The target is a bacterial DNA ligase: MTAHDEFFKFPSTPHIAWLAAGSPRADKVLDLDDAKAMLDGGVIVEEKVDGANLGISVDGSGGFCVQNRGTILGPGAHPQFQPLWGWLAAREERLRAALGTGLILFGEWCFAVHSIRYTRLPDWFLGFDVYDRTAGRFWSTRRRDALLEALGIEGVPRVGAGRFTMEGLVALLGSSGLTEGPLEGVYVRQEDEDWLLDRAKLVRGEFVQSIEEHWRTRKLEKNALAR

The starting binder is a nanobody: ELQLVESGGGLVQAGGSLTVSCAASGFHTSIIASGWSRQAPGKERELVAAILLNGVAEYADTVKGRFTISRDNAKNTLYLQMNSLKPEDTAMYYCAAAALRITNKRYTVDAYWGQGTQVTVSG

Co-folded model of the target and the binder:
Amino acid sequence: MTAHDEFFKFPSTPHIAWLAAGSPRADKVLDLDDAKAMLDGGVIVEEKVDGANLGISVDGSGGFCVQNRGTILGPGAHPQFQPLWGWLAAREERLRAALGTGLILFGEWCFAVHSIRYTRLPDWFLGFDVYDRTAGRFWSTRRRDALLEALGIEGVPRVGAGRFTMEGLVALLGSSGLTEGPLEGVYVRQEDEDWLLDRAKLVRGEFVQSIEEHWRTRKLEKNALAR
Amino acid sequence: ELQLVESGGGLVQAGGSLTVSCAASGFHTSIIASGWSRQAPGKERELVAAILLNGVAEYADTVKGRFTISRDNAKNTLYLQMNSLKPEDTAMYYCAAAALRITNKRYTVDAYWGQGTQVTVSG
């Protein structure tokens, strides 16, 4: 038995550009030609929401498997996940029927403040990807959004679509619809009609600020849902 | 090479207002964010305000509601309007810019700083 039936490690997403201070490792950022080709080919751009990566799937026994990047979560997981179990229970039958054993729904779990304090979240879970185990591929946003609509689950905000220069993409790093301030970053998605082909991220750098060490040890703070 | 030159600093009484300016010149690069930092004697430099390429601004909590950052792209000039000034606003104010660069065949950013302009609030 491989880990494919219960756990699937969400792949690392390269930066399309490095906007923070200092020099990045070359293996973490797309080379210039790949970045230009992606942007010139047409992309969908979505807000990169600052929370915890969460994957929801149904195992062979019909139970939920919930994963956070590198681990399978249980009821004793980090306190930020405590409301997750009620959120799942309220949606159990619909999620089980829609996901079957073949799909993993990925989203950002936004209960706890990480770097950005959100004040207008539509829900604690915001979907951003569907992984199809049979195909070994992620769905396009068209297919993802149809699933999310059928489930009554919110997705991450759309920021833009089309062809971009790098400067044009950076210009999309604007106000978040989820808070009073700027968004953390964006995901850039190259897709065909049915499938994700490639993905990169652009993270807003603090050009005159360094990331403060204490944000890694901040006590739990709760975001807020939209009214 | 991108050069930033601040002006407009000076002495002002508490409760007063002052505008500082920053002119960008030299080798033209793609500036994607600009801002103001300040450093008071014996303290670390802190971000005061920043403005992104798309005009979105952010401020330090200590200056929100009193300071306004703006940019005139036609003049390549960044402004900081400082109202209701307090003695604790006394500092050297530095203009900063983040410019998009290509380094080792990757899109990156470099930071640039001006020499600073002194703002002194007496009071």

The nanobody's CDR3 lies along the ligase between A17 and K36 and also reaches its M166. CDR1 and CDR2 cover the target's E167 to G174, and binder E58 forms a salt bridge with target R204. Numbering runs sequentially along each chain, without an antibody scheme. Every structure and binding effect described here is computed, not measured. Each variant is built on and compared with the template, the best design so far.

## Variant 1

Changing S to D at position 34, V to A at 56, Y to Q at 107 and T to N at 108 makes computed binding go down sharply. No reliable pose emerges. In the template, Y107 rests against target A17, L32, A35, K36 and M166. Glutamine probably cannot replace that broad ring, though the other changes may share the blame.

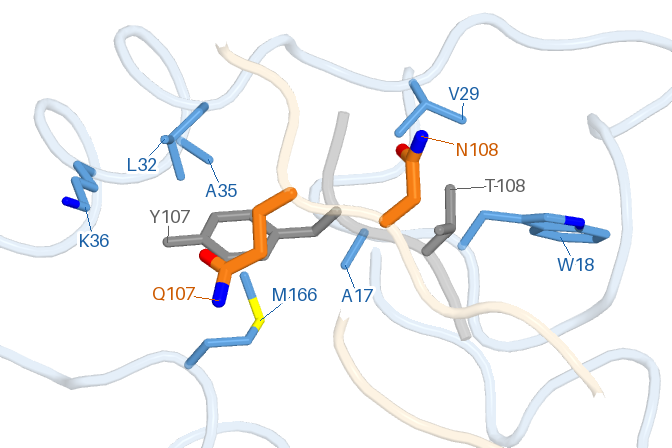
Y to Q at position 107 and T to N at 108, with old side chains gray, new ones orange and target residues, including W18, L32 and M166, blue. These views use one predicted model apiece and draw its polar contacts as dashes; a bond that most other predictions lack is treated as absent in the text.

## Variant 2

With L to I at position 53, N to G at 54, K to N at 105 and Y to F at 107, the design ranks higher and becomes the template. I53 lies against target V170 and A171, where leucine met E167 and A171, plausibly a better hydrophobic match. G54 gives up hydrogen bonds to the target backbone, while V56 gains target P182. N105 and F107 keep their predecessors' contacts. No single change can be credited.

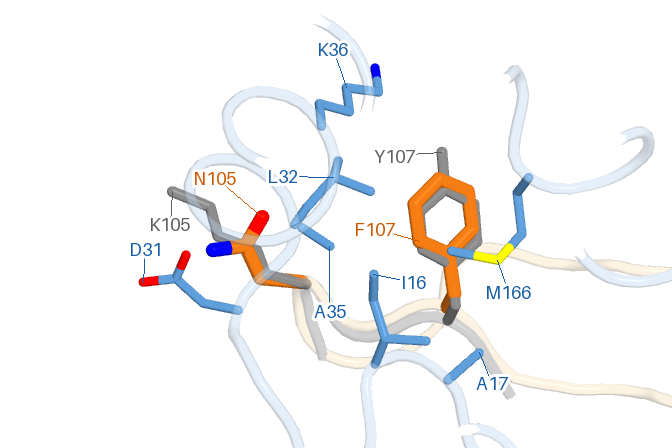
Y to F at position 107 and K to N at 105, near target A17, L32 and M166.

## Variant 3

This variant changes A to S at position 50, G to E at 54, N to Q at 105 and V to A at 109, and it ranks lower. S50 reaches target V208 and E54 leans on target A171, but the binder shifts and I53 loses target V170. The new contacts may not repay that loss of hydrophobic packing.

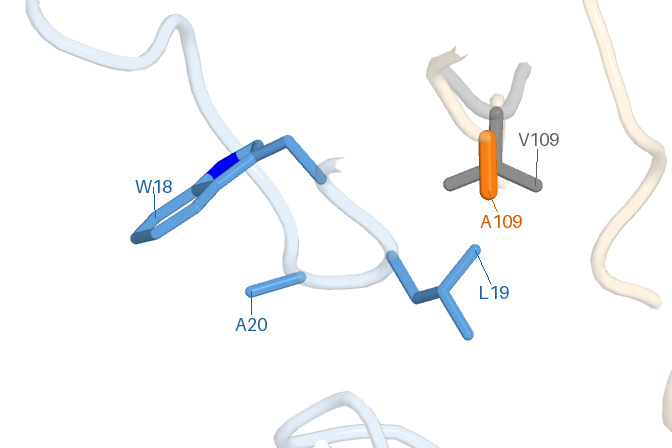
V to A at position 109, beside target W18, L19 and A20.

## Variant 4

A to T at position 98 increases predicted affinity and is carried forward. Alanine has no stable contact in the template, whereas threonine brings a hydroxyl and hydrogen-bonds to target W215. Binder L47 also meets that tryptophan, and binder A33 meets target I211. These gains appear to outweigh lost CDR2 packing against target R204 and P182.

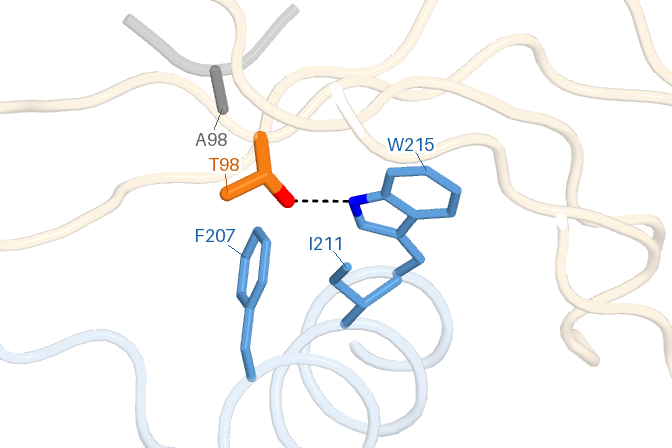
A to T at position 98, with target F207, I211 and W215.

## Variant 5

On its own, V to A at position 109 is predicted to be harmful. Alanine still touches target L19 and makes a backbone hydrogen bond with target W18, so the local contacts do not readily explain the drop. A lone methyl may simply cover the leucine less well.

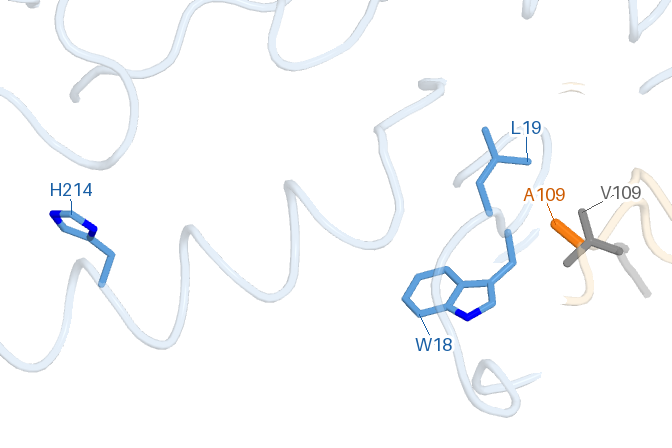
V to A at position 109, with target W18, L19 and H214.

## Variant 6

Combining I to P at position 32, I to F at 102, F to Y at 107 and D to S at 110 ranks far worse. The binder cannot be placed with confidence. In the template, I32 touches target E167, V170 and F207, and I102 touches target L32. Proline may distort CDR1, or phenylalanine may crowd position 102. Tyrosine at 107 is a weaker suspect, since the starting design accommodates it.

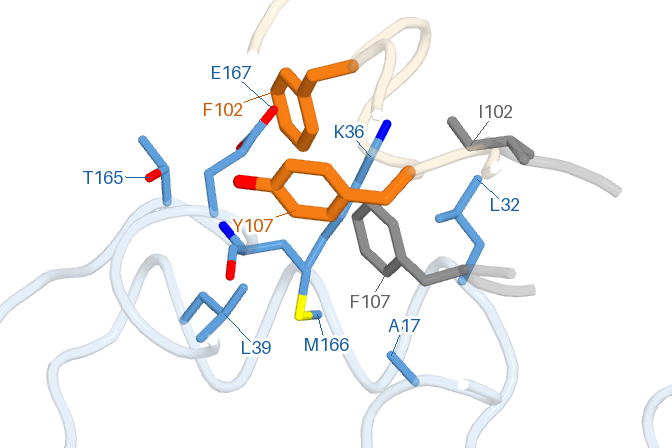
F to Y at position 107 and I to F at 102, laid onto the template's pose near target L32, K36 and M166.

## Variant 7

After T to V at position 98, N to G at 105, F to W at 107 and T to V at 108, computed binding goes down. Valine has threonine's shape without its hydroxyl, and the hydrogen bond to target W215 disappears. W107 keeps target A17, L32 and M166 but loses A35 and K36, suggesting that the larger ring fits less well.

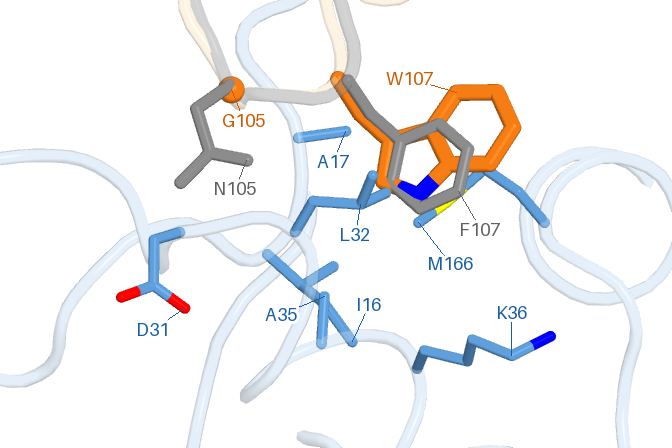
F to W at position 107 and N to G at 105, near target L32, A35 and K36.

## Variant 8

Changing S to D at position 30, G to A at 54, V to I at 56 and D to L at 110 decreases predicted affinity. S30 hydrogen-bonds to target E167, whereas D30 sets a negative charge beside that glutamate. Repulsion is a likely cost, which packing by A54 on target A171 and I56 on target P182 does not seem to offset.

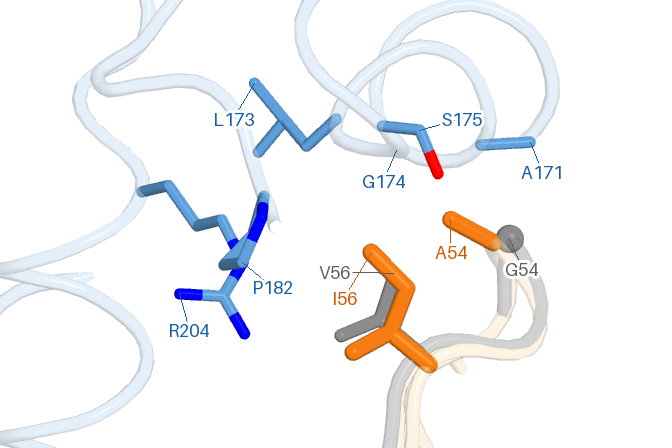
V to I at position 56 and G to A at 54, near target A171, G174 and P182.

## Variant 9

A variant with L to Y at position 100, I to M at 102, N to T at 105 and T to V at 108 ranks much lower. The pose moves, and CDR3 loosens its hold on target L32. M102 meets target K36 instead, and T105 lacks the backbone hydrogen bond to that leucine. V108 also leaves target P24. The changes together probably disturb how the loop sits.

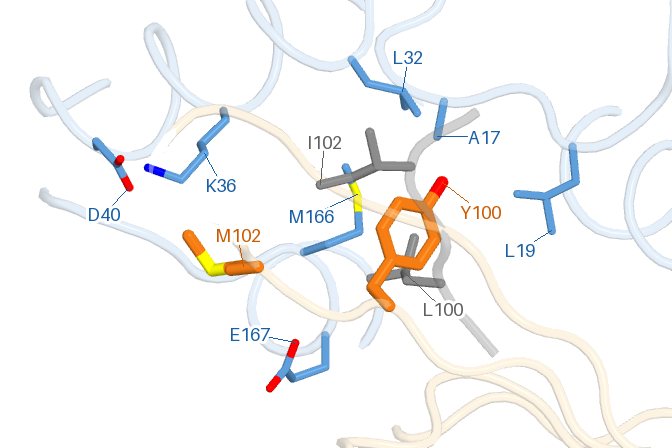
L to Y at position 100 and I to M at 102, with target L32, K36 and M166.

## Variant 10

With A to R at position 33, V to N at 56, A to T at 57 and F to Y at 107, computed binding goes up, and this becomes the template. The pose shifts, and R33 forms a salt bridge with target E206, replacing alanine's contact with target I211. N56 stays against target G174 and adds a hydrogen bond to S175. T57 has no lasting contact and Y107 matches phenylalanine's contacts, so the new polar pairs are the likeliest contributors, though neither is isolated.

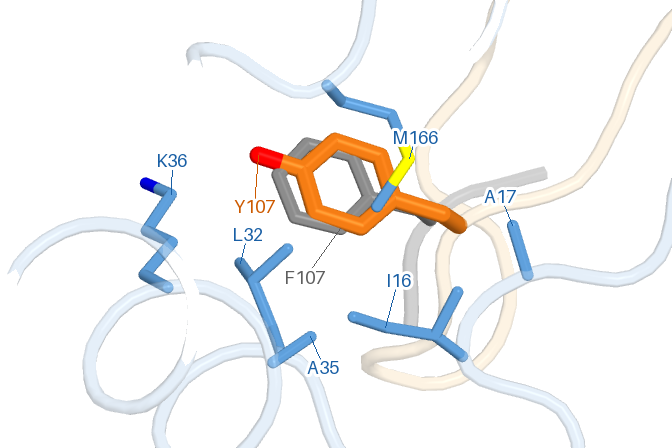
F to Y at position 107, among target A17, L32, A35, K36 and M166.

## Variant 11

Changing R to Y at position 33, G to M at 54, L to I at 100 and Y to N at 107 greatly decreases predicted affinity. No dependable pose is found. The variant removes both the charge that pairs with target E206 and the ring between target L32 and M166, and either loss could matter.

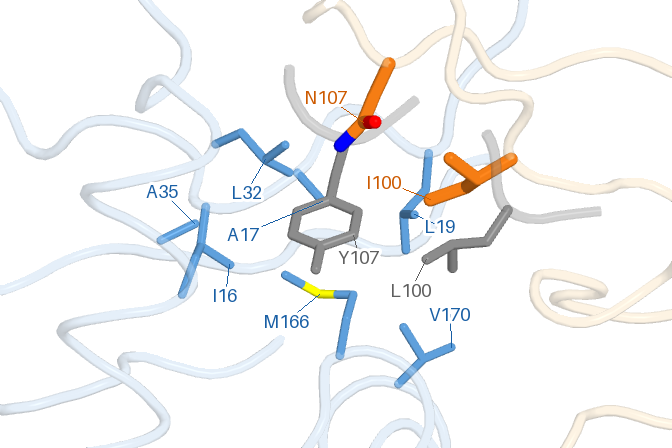
Y to N at position 107 and L to I at 100, laid onto the template's pose near target A17, L32 and M166.

## Variant 12

Together, H to T at position 28, R to Y at 33, I to V at 102 and T to V at 108 are predicted to be harmful. Y33 hydrogen-bonds to target R204 and touches F207, but a neutral ring cannot keep the salt bridge to target E206. The binder also moves, separating its S30 from target E167.

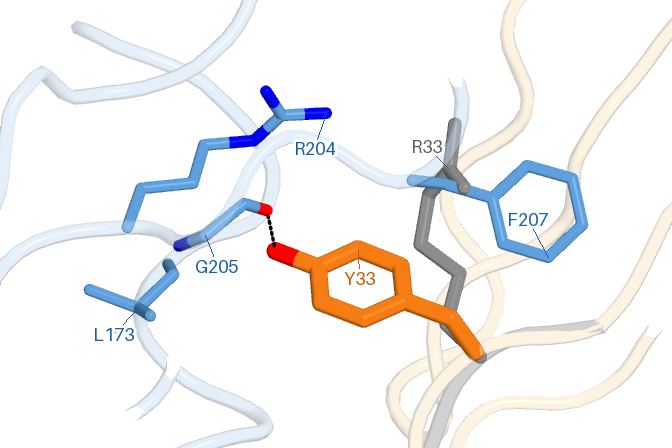
R to Y at position 33 near target R204 and F207, with the template laid onto the new pose.

## Variant 13

This variant takes R to Y at position 33, G to N at 54, N to K at 105 and V to A at 109, and it ranks worse. Y33 again trades target E206 for R204 and F207, while N54 regains a hydrogen bond to the backbone of target A171. The lost salt bridge may contribute, but A109 already ranks lower by itself in variant 5.

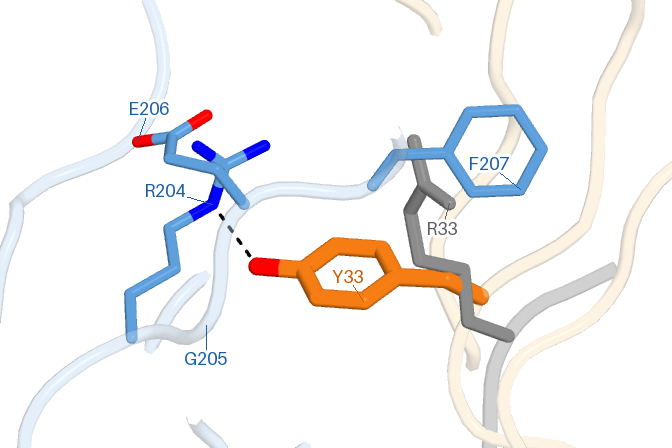
R to Y at position 33, with target R204, E206 and F207.

## Variant 14

T to E at position 108 leaves computed binding about the same, and the template is kept. Either side chain only grazes target W18, which may explain the tolerance. Binder R106 loses its hydrogen bonds to the backbone of target A26 and V29 without an evident net cost.

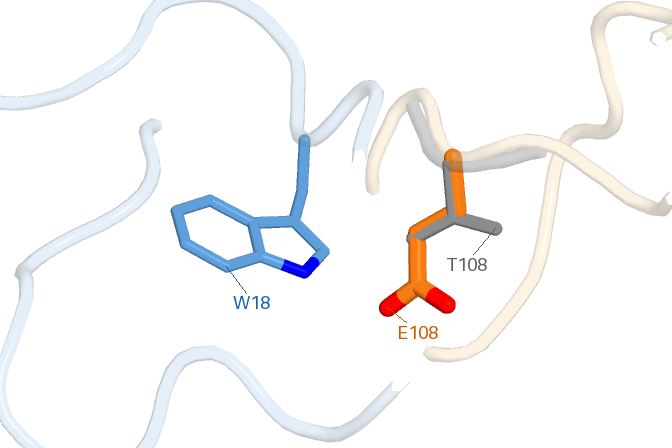
T to E at position 108, beside target W18.

## Variant 15

V to L at position 109 ranks far lower. Leucine still contacts target L19, but elsewhere R33 loses its salt bridge with target E206, and that acid now lies close to binder E58. The longer side chain may nudge the interface enough to exchange an attraction for a repulsion.

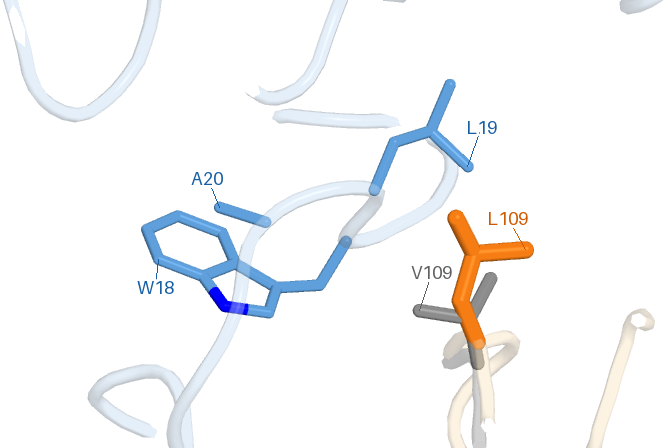
V to L at position 109, beside target W18, L19 and A20.

## Variant 16

With S to N at position 30, I to L at 32, R to N at 33 and G to N at 54, computed binding goes down steeply. In a shifted pose, CDR1 loses its hydrogen bond to target E167, its salt bridge to E206 and most of its contact with V170. New packing around target F207 apparently fails to compensate.

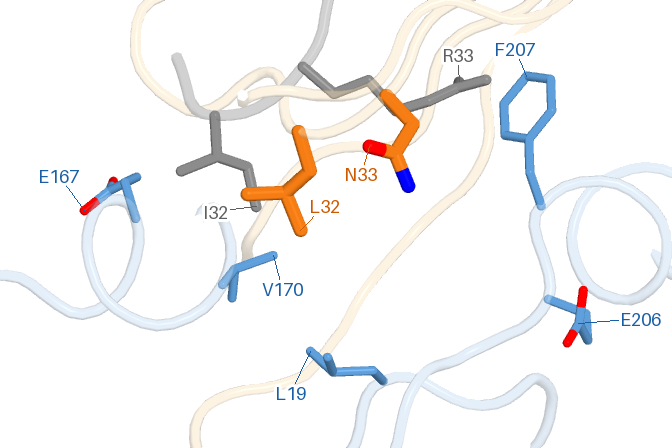
R to N at position 33 and I to L at 32, near target V170, E206 and F207.

## Variant 17

I to V at position 102 is predicted to be harmless but no improvement, so the template stands. Valine still rests on target L32, suggesting that isoleucine's extra carbon adds little.

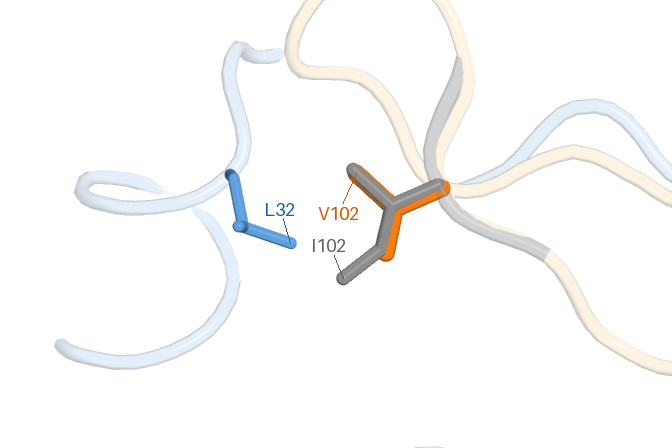
I to V at position 102, beside target L32.

## The best design and what the target favors

Variant 10 is the best overall: ELQLVESGGGLVQAGGSLTVSCAASGFHTSIIRSGWSRQAPGKERELVAAILIGGNTEYADTVKGRFTISRDNAKNTLYLQMNSLKPEDTAMYYCAATALRITNNRYTVDAYWGQGTQVTVSG

It ranks far higher than the start, with a confidently predicted interface. It carries R33, I53, G54, N56, T57, T98 and N105, and position 107 is back to tyrosine.

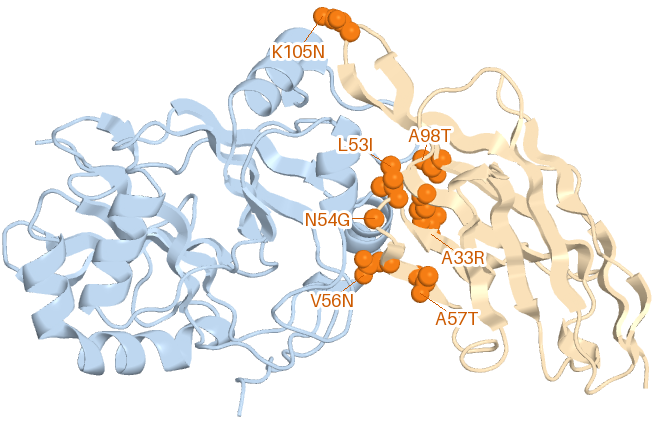
The final complex, with the target pale blue, the binder pale orange and side chains that differ from the start as orange spheres.

The predictions favor a CDR3 that fits closely around target L32 and M166. Binder position 107 suits tyrosine or phenylalanine. The variant with tryptophan there ranks lower, and those with glutamine or asparagine rank far lower, although all carry other changes. Position 109 prefers valine against target L19, as both alanine and leucine lower computed binding on their own. Position 102 accepts isoleucine or valine, L100 covers target M166, and position 108 tolerates glutamate. Position 105 holds target L32 through its backbone, a bond that several side chains preserve.

In the other loops, the predictions favor matched polar partners: binder S30 with target E167, R33 with target E206, N56 with target S175 and E58 with target R204. Binder I32 and I53 add hydrophobic cover for target V170. Threonine at 98 is the only change predicted to help in isolation, though its hydrogen bond to target W215 is not among the final contacts. The things to avoid are an acid beside target E167, loss of the positive charge facing target E206, a small polar residue at binder position 107 and a change of size at 109.